Engineer: The target is a nuclear transport factor 2 family protein from Amycolatopsis, and the binder is a nanobody, numbered sequentially along its chain.
Target sequence: MAHEELIDLEQQGWQALMATPAAARKFYDSVFDDRVVVLLSDLPPIRARDEALDALCGAVWEEFRLHGLRCVQVSEGTGVVRYSIAATRSALPYSAQVSSVYARRAGGWKLTFHQRTRR
Starting nanobody: EVQLVESGGGLVQAGGSLRLSCAASGFTVGLSSVYWYRQAPGKEREWVAAIQPSGSTNYADSVKGRFTISRDNSKNTVYLQMNSLKPEDTAVYYCNVLVRLSEDDIRNYWGQGTQVTVSS

Structure prediction before any mutation:
Amino acid sequence: MAHEELIDLEQQGWQALMATPAAARKFYDSVFDDRVVVLLSDLPPIRARDEALDALCGAVWEEFRLHGLRCVQVSEGTGVVRYSIAATRSALPYSAQVSSVYARRAGGWKLTFHQRTRR
Amino acid sequence: EVQLVESGGGLVQAGGSLRLSCAASGFTVGLSSVYWYRQAPGKEREWVAAIQPSGSTNYADSVKGRFTISRDNSKNTVYLQMNSLKPEDTAVYYCNVLVRLSEDDIRNYWGQGTQVTVSS
């Protein structure tokens, strides 16, 4: 049950990234926890909400495949989704290992940590 | 292998209607989230409508009340009924689907698109 919800949130994020930067920004703004941390390859940790939105939502994504999906609910209120992604980003191949941590809040599951390690 | 083929586009006068079809093969459409997108020349691609496996539907504000997404599982096909068309609706319309290929693999697929042209 929770595994399906968390995997669905990850899928929704990638689908929003394929739409427009504005759609992606709306989605991530809706799921970001107040203290979200984003780690992208070769950048220091991003803790400012607007900086995180800018970093995640600026590229054009055309296709994606998630592979090796694993979801672990480490407690009733905390789940981790990890996978590899192969995608086309601005007409170029992109691949990364992805880890996302969600925490249960009054408004639903919120993304507290998101890491992409580019391959 | 997964394929999506859009059809039903064409030239229509403002105020008119068209029904687009997205015929799917290689997967069961009723088990996937299916989306309609559109892209006008020189514009960013925008989301239009979605239907979930549950049957739940959602629409972009610009088309709400005018467009209806639906699904016929017996034909493995998703439709977009477009009414009260405006020149602003002119675009290539694409379907997109998320397919669960296995327990741990998910991939999106695009169709080739179908042109809708709305003249005043």
């Amino acid at each position: 049950m929770a595994h399906e919800e968390l995997i669905d949130l990850e899928q929704q994020g990638w689908q929003a990234l394929m739409a427009t930067p504005a759609a992606a920004r709306k989605f991530y703004d809706s799921v970001f926890d107040d203290r979200v941390v984003v780690l992208l390859s070769d950048l220091p940790p991003i803790r400012a909400r607007d900086e995180a939105l800018d970093a995640l939502c600026g590229a054009v994504w055309e296709e994606f495949r998630l592979h090796g999906l694993r979801c672990v609910q480490v407690s009733e209120g905390t789940g981790v989704v990890r996978y590899s992604i192969a995608a086309t980003r601005s007409a170029l191949p992109y691949s990364a290992q992805v880890s996302s941590v969600y925490a249960r809040r009054a408004g639903g599951w919120k993304l507290t940590f998101h890491q992409r390690t580019r391959r | 292998e997964v394929q999506l083929v859009e059809s039903g586009g064409g030239l229509v006068q403002a105020g008119g209607s068209l029904r687009l079809s997205c015929a799917a093969s290689g997967f069961t459409v009723g088990l996937s989230s299916v989306y309609w997108y559109r892209q006008a020349p020189g514009k960013e691609r925008e989301w239009v409508a979605a239907i979930q496996p549950s049957g739940s539907t959602n629409y972009a504000d610009s088309v709400k009340g005018r467009f209806t997404i639906s699904r016929d599982n017996s034909k493995n096909t998703v439709y977009l009924q477009m009414n009260s068309l405006k020149p602003e609706d002119t675009a290539v319309y694409y379907c997109n689907v998320l397919v669960r290929l296995s327990e741990d693999d998910i991939r999106n697929y695009w169709g080739q698109g179908t042109q809708v042209t709305v003249s005043s």
Every structure and binding result we discuss is computed; none has been measured in a laboratory. The first variant makes two changes in CDR3, I106K and N108Y. How does it compare with the starting design?

Analyst: It is predicted to weaken binding, so the starting design stays the current lead. The contacts can't say why: neither the starting design nor this variant gives a pose the model is confident in. All we know is that a positive charge at 106 and an aromatic ring at 108, introduced together, score as a step down.

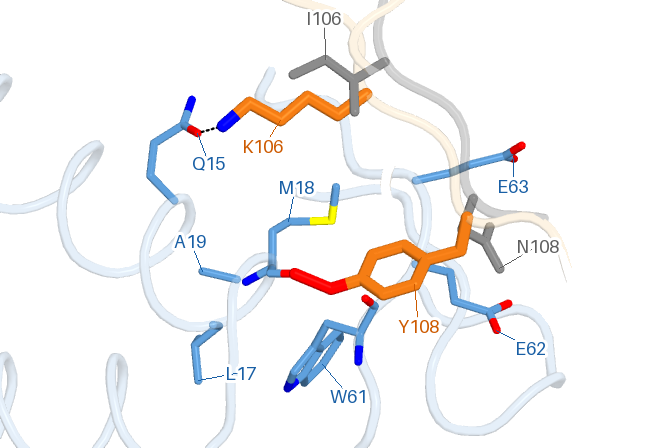
Close-up of I106K and N108Y, with the old binder laid onto the new pose, old side chains in gray, new ones in orange and target residues, including Met18, Trp61 and Glu63, in blue. The close-ups each come from a single predicted structure, whose polar contacts are dashed; the text counts only contacts that most of the models share.

Engineer: Next, again in CDR3 of the starting design, come D105S and R107Q together. What happens?

Analyst: This variant is predicted to strengthen binding, and it becomes the current lead. It also brings the first confident pose. Binder Ser105 lies near the target's Arg65, Leu66, His67 and Leu69 but makes only slight contact, while Gln107 packs against Arg65. One plausible reason is that a neutral Gln sits more easily beside the target's Arg65 than another Arg would. The two changes were made together, so neither can claim the gain.

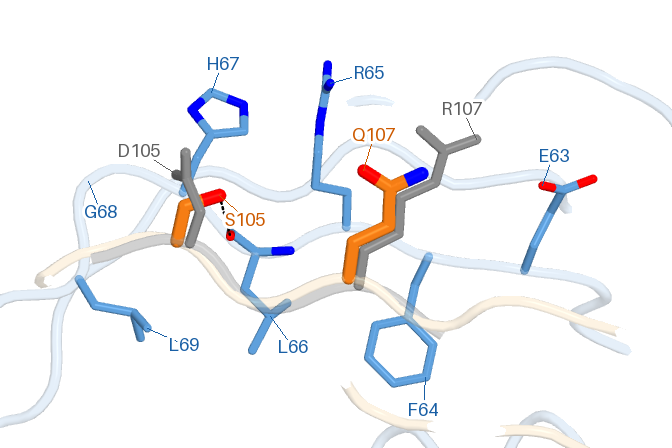
Close-up of D105S and R107Q, with target residues including Arg65, Leu66 and His67.

Engineer: What does N108V do, near the end of CDR3?

Analyst: N108V is predicted to weaken binding, and the current lead is kept. In that lead, Asn108 packs on the target's Met18, Glu63 and Phe64. Both its backbone and its side chain hydrogen-bond to the backbone of Phe64. Val has no side-chain group that can hydrogen-bond, which may be why the confident pose disappears.

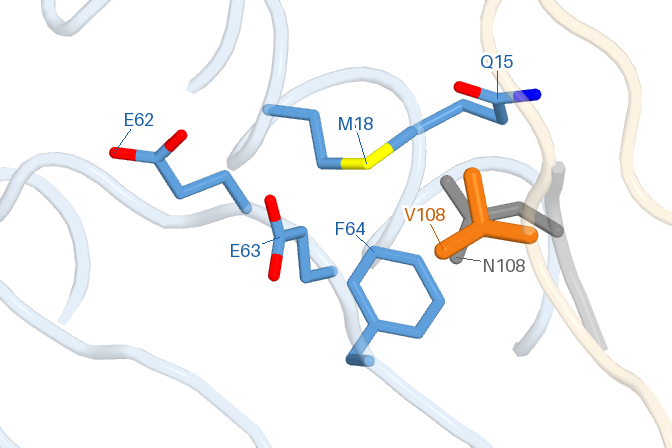
Close-up of N108V, with target residues including Met18, Glu63 and Phe64.

Engineer: And S105T, at one of the positions already altered?

Analyst: Binding is predicted to strengthen, so Thr105 is carried forward in the new current lead. Where Ser105 made only slight contact with the target, Thr105 packs against its Arg65. The likely reason is the extra methyl group, which gives Thr more surface to offer. The gain comes even though binder Asn108 no longer packs on the target's Glu63.

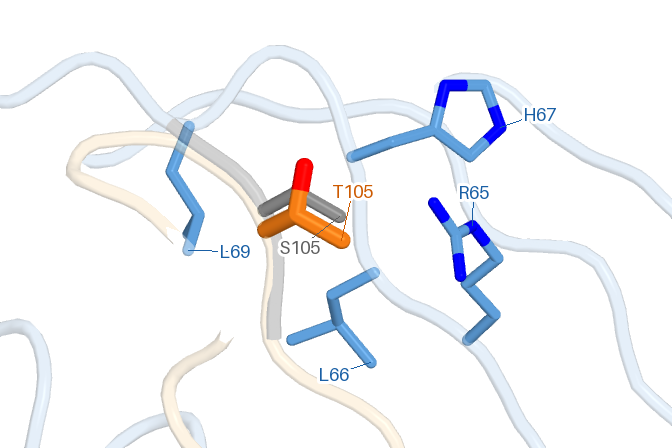
Close-up of S105T, with target residues Arg65, Leu66, His67 and Leu69.

Engineer: Now a pair in separate loops: Y35K in CDR1 and D104N in CDR3. How does it fare?

Analyst: This pair is predicted to weaken binding severely, and the current lead stands. Before the changes, Tyr35 packs on the target's Gln15, while Asp104 packs on Gly68 and Leu69 and pairs with them through backbone hydrogen bonds. Afterwards, neither position has a confident pose. The charge on Lys35 may be unwelcome where Tyr35 had packed, but the pair doesn't show which change does the damage.

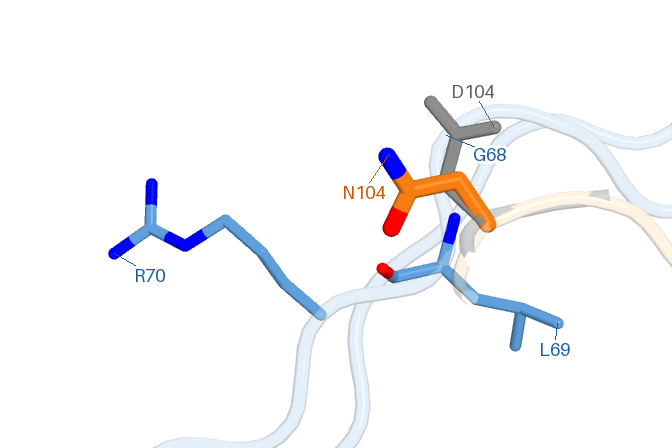
Close-up of D104N, with target residues Gly68, Leu69 and Arg70.

Engineer: What about Y35L in CDR1 combined with R100D in CDR3?

Analyst: It, too, is predicted to weaken binding by a wide margin, leaving the current lead in place. Arg100 forms a salt bridge with the target's Glu4, and Tyr35 still packs on Gln15; the variant has no confident pose at either position. Asp100 would set a negative charge near the negative Glu4, a likely source of repulsion. How much Leu35 contributes remains open.

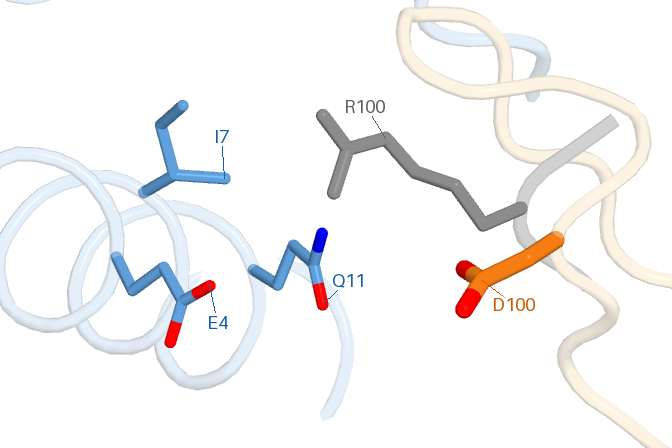
Close-up of R100D, with target residues Glu4, Ile7 and Gln11.

Engineer: Does D104Q alone make a difference?

Analyst: Hardly any: binding is predicted to stay about the same, and the current lead keeps Asp104. Gln104 retains the backbone hydrogen bonds with the target's Gly68 and Leu69, and still packs on Gly68 but not on Leu69. Elsewhere, binder Tyr37 and Asn96 lose their hydrogen bonds to Gln15. The retained backbone pairing may explain why the swap is tolerated.

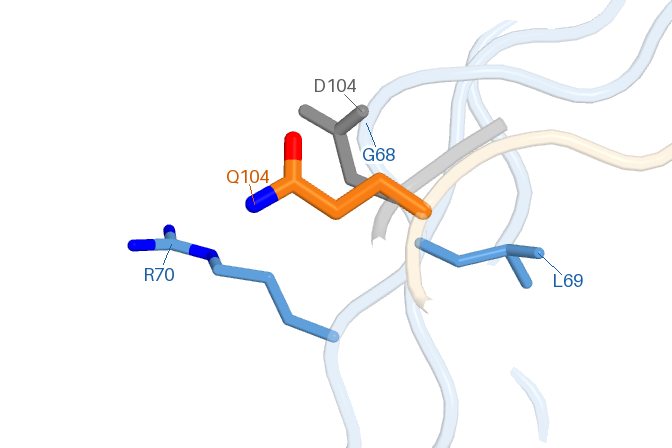
Close-up of D104Q, with target residues Gly68, Leu69 and Arg70.

Engineer: Then L98A trims a side chain in CDR3. What is the result?

Analyst: L98A is predicted to strengthen binding and gives us a new current lead. Leu98 packs on the target's Gln11, Gln15 and Phe64; Ala98 keeps Gln11 and Phe64 but lets go of Gln15. Meanwhile, binder Ile106 gains packing on the target's Leu66. Perhaps the smaller side chain lets the loop settle better, with Ile106 benefiting.

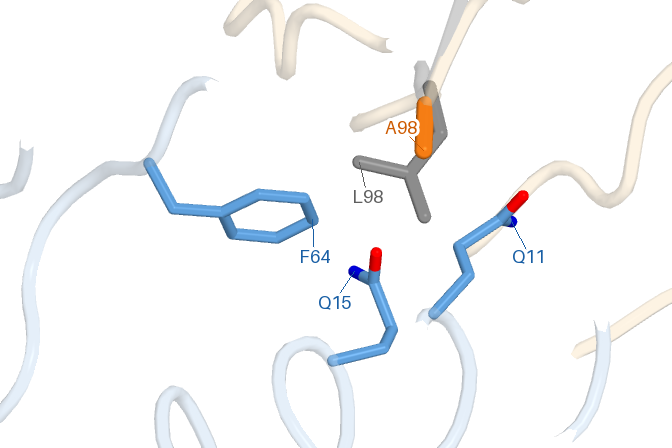
Close-up of L98A, with target residues Gln11, Gln15 and Phe64.

Engineer: Back at position 105, how does T105N perform?

Analyst: It is predicted to weaken binding, so Thr105 stays in the current lead. Its packing on the target's Arg65 gives way to faint contact with Arg65, Leu66, His67 and Leu69. There are gains elsewhere: the side chain of binder Arg45 hydrogen-bonds to the backbone of Glu62, and the backbone of Ala98 to Gln11. They don't make up the difference, perhaps because Asn lacks the methyl group that Thr can pack with.

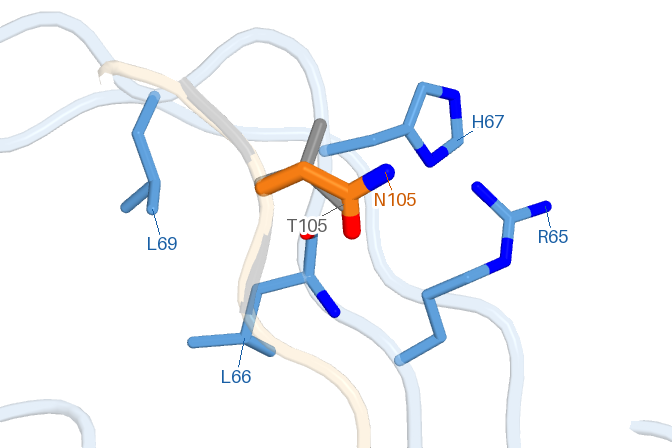
Close-up of T105N, with target residues Arg65, Leu66, His67 and Leu69.

Engineer: What if CDR1 takes Y35V on its own?

Analyst: Binding is predicted to strengthen greatly, and Val35 enters the current lead. Like Tyr35, it packs on the target's Gln15. The new contacts are nearby: binder Ser33 hydrogen-bonds to Gln15 through both backbone and side chain, and binder Glu44 packs on Thr20. A smaller residue at 35 may leave room for Ser33 to approach.

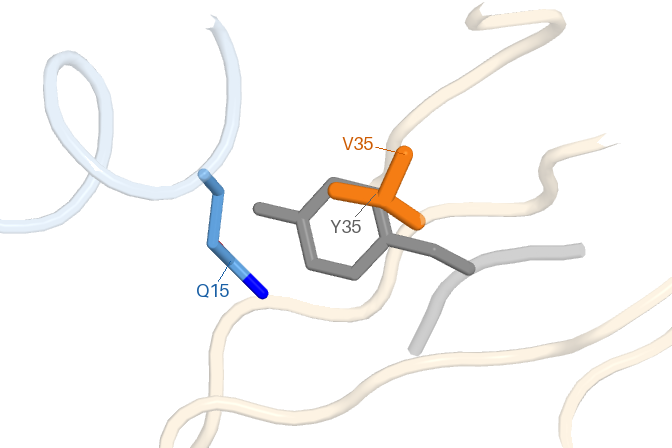
Close-up of Y35V, with target residue Gln15.

Engineer: Next is S33W in CDR1 together with Q107R in CDR3. Where does that leave binding?

Analyst: Much weaker, by prediction, so the current lead is unchanged. Trp33 packs on the target's Gln12 and Gln15 but gives up both of Ser33's hydrogen bonds to Gln15. Arg107 still packs on Arg65, but loses Gln107's side-chain hydrogen bonds to Arg65 and to the backbone of Phe64. Val35 and Glu44 lose their packing on Gln15 and Thr20, and new contacts from Trp47, Ala98 and Arg100 don't compensate. Trp's bulk is a plausible culprit, but the two changes aren't separated.

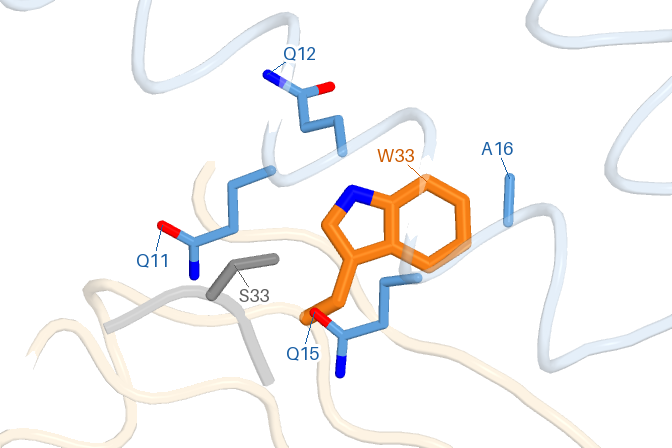
Close-up of S33W, with target residues Gln11, Gln12, Gln15 and Ala16.

Engineer: How does I106Q do, in the middle of the CDR3 contact?

Analyst: I106Q is predicted to weaken binding sharply, and Ile106 is retained. Ile106 packs on the target's Gln11, Leu66 and Leu69 and shares a backbone hydrogen bond with Leu66. Gln106 keeps that bond and adds one to Gln11, but no longer packs on Leu66. A polar side chain is probably a poor match for the two leucines.

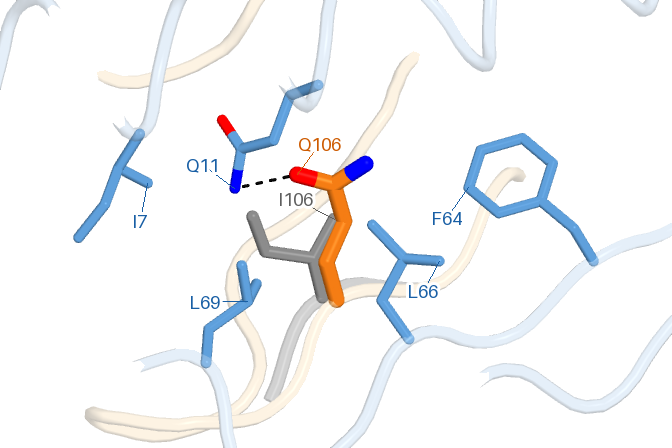
Close-up of I106Q, with target residues including Gln11, Leu66 and Leu69.

Engineer: And I106Y, an aromatic residue at the same position?

Analyst: That variant is also predicted to weaken binding strongly; the current lead remains. Tyr106 packs on the target's Ile7, Gln11 and Leu66, hydrogen-bonds to Asp8 and keeps the backbone bond with Leu66, yet loses Leu69. Farther off, Ser33's hydrogen bonds to Gln15 and Glu44's packing on Thr20 vanish. The larger ring may shift the binder away from those contacts.

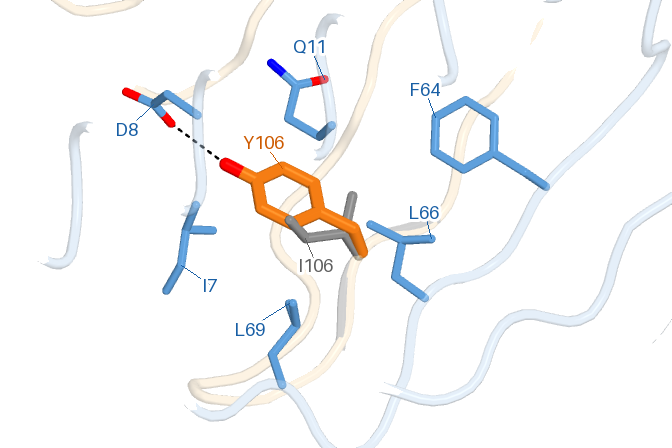
Close-up of I106Y, with target residues including Ile7, Asp8, Leu66 and Leu69.

Engineer: What does R100K change, given that it keeps the positive charge?

Analyst: Very little: predicted binding is about level with the current lead, which keeps Arg100. The salt bridge moves from the target's Glu4 to its Asp8. With two acidic residues within reach, either positive side chain probably finds one to pair with.

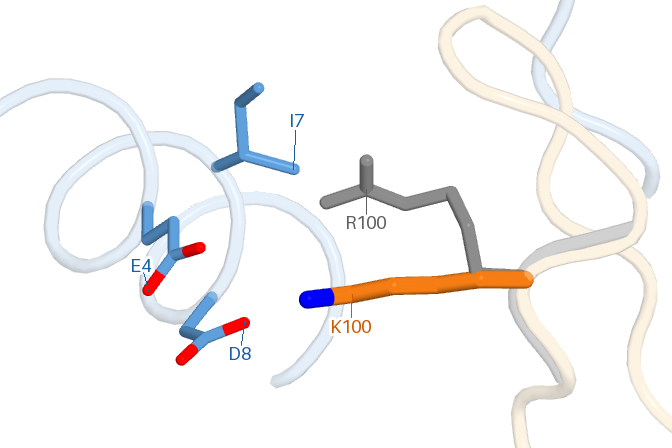
Close-up of R100K, with target residues Glu4, Ile7 and Asp8.

Engineer: A98S is a small change in CDR3. What does it do?

Analyst: It is predicted to weaken binding by a large margin, so Ala98 stays. Ala98 packs on the target's Gln11 and Gln15. Ser98 still packs on Gln11 and adds hydrogen bonds to both, but Ser33's backbone bond to Gln15, Glu44's packing on Thr20 and Arg45's backbone pairing with Thr20 are lost. The added hydroxyl may disturb a close fit, though the contacts don't fully explain so large a drop.

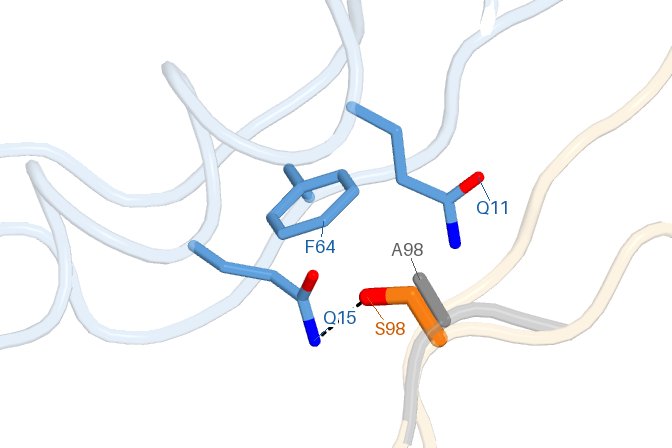
Close-up of A98S, with target residues Gln11, Gln15 and Phe64.

Engineer: And I106F?

Analyst: Binding is again predicted to weaken greatly, and the current lead holds. Phe106 packs on the target's Ile7, Leu66 and Leu69 and keeps the backbone bond with Leu66, but loses Gln11. Also lost are the hydrogen bonds to Gln15 from Ser33's backbone and from Asn96, along with Glu44's packing on Thr20. Phe is nonpolar, so its larger, flat ring is the likelier problem.

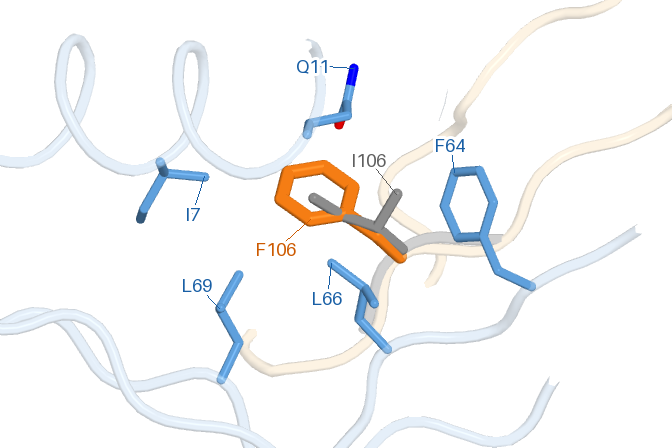
Close-up of I106F, with target residues including Ile7, Gln11, Leu66 and Leu69.

Engineer: Which design finishes as the overall best?

Analyst: The one carrying Y35V, L98A, D105T (reached through Ser) and R107Q. It is predicted to bind far more strongly than the starting design, with a confident pose.
Final nanobody: EVQLVESGGGLVQAGGSLRLSCAASGFTVGLSSVVWYRQAPGKEREWVAAIQPSGSTNYADSVKGRFTISRDNSKNTVYLQMNSLKPEDTAVYYCNVAVRLSEDTIQNYWGQGTQVTVSS

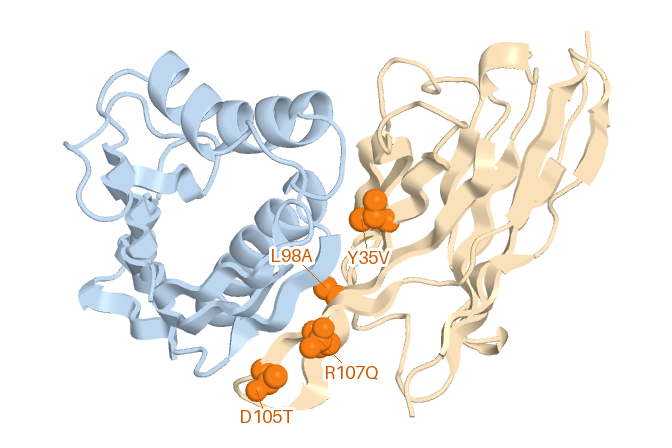
The whole final complex, with the target in pale blue, the binder in pale orange and the side chains that differ from the start as orange spheres.

Engineer: So what does this target want from a binder?

Analyst: The predictions favor a CDR3 that lies along the target's 64–69 stretch and a compact CDR1 against Gln15. Position 106 is the most exacting: Ile suits Gln11, Leu66 and Leu69, while Gln, Tyr and Phe each cost a great deal. Position 98 favors small, nonpolar Ala over Leu and, by a wider margin, over Ser.

At 35, compact Val beats Tyr; Lys and Leu fare badly, but only in pairs with other changes. Ser33 is worth keeping for its bonds to Gln15, though Trp there was tried only alongside Q107R. Thr at 105 outdoes Ser and Asn against Arg65. Gln107 looks suitable beside that same Arg, but Arg and Gln were never compared there alone. Asn108 should keep its hydrogen-bonding side chain, since Val loses out.

Position 100 calls for a positive charge, Arg or Lys, facing Glu4 and Asp8; Asp there is best avoided, although its test included Y35L. Position 104 is more forgiving, with Gln about equal to Asp. Above all, the predictions advise against bulky or polar replacements at 106, and against judging a change by its local contacts alone: several variants gain a contact at the altered site while losing others around Gln15 and Thr20.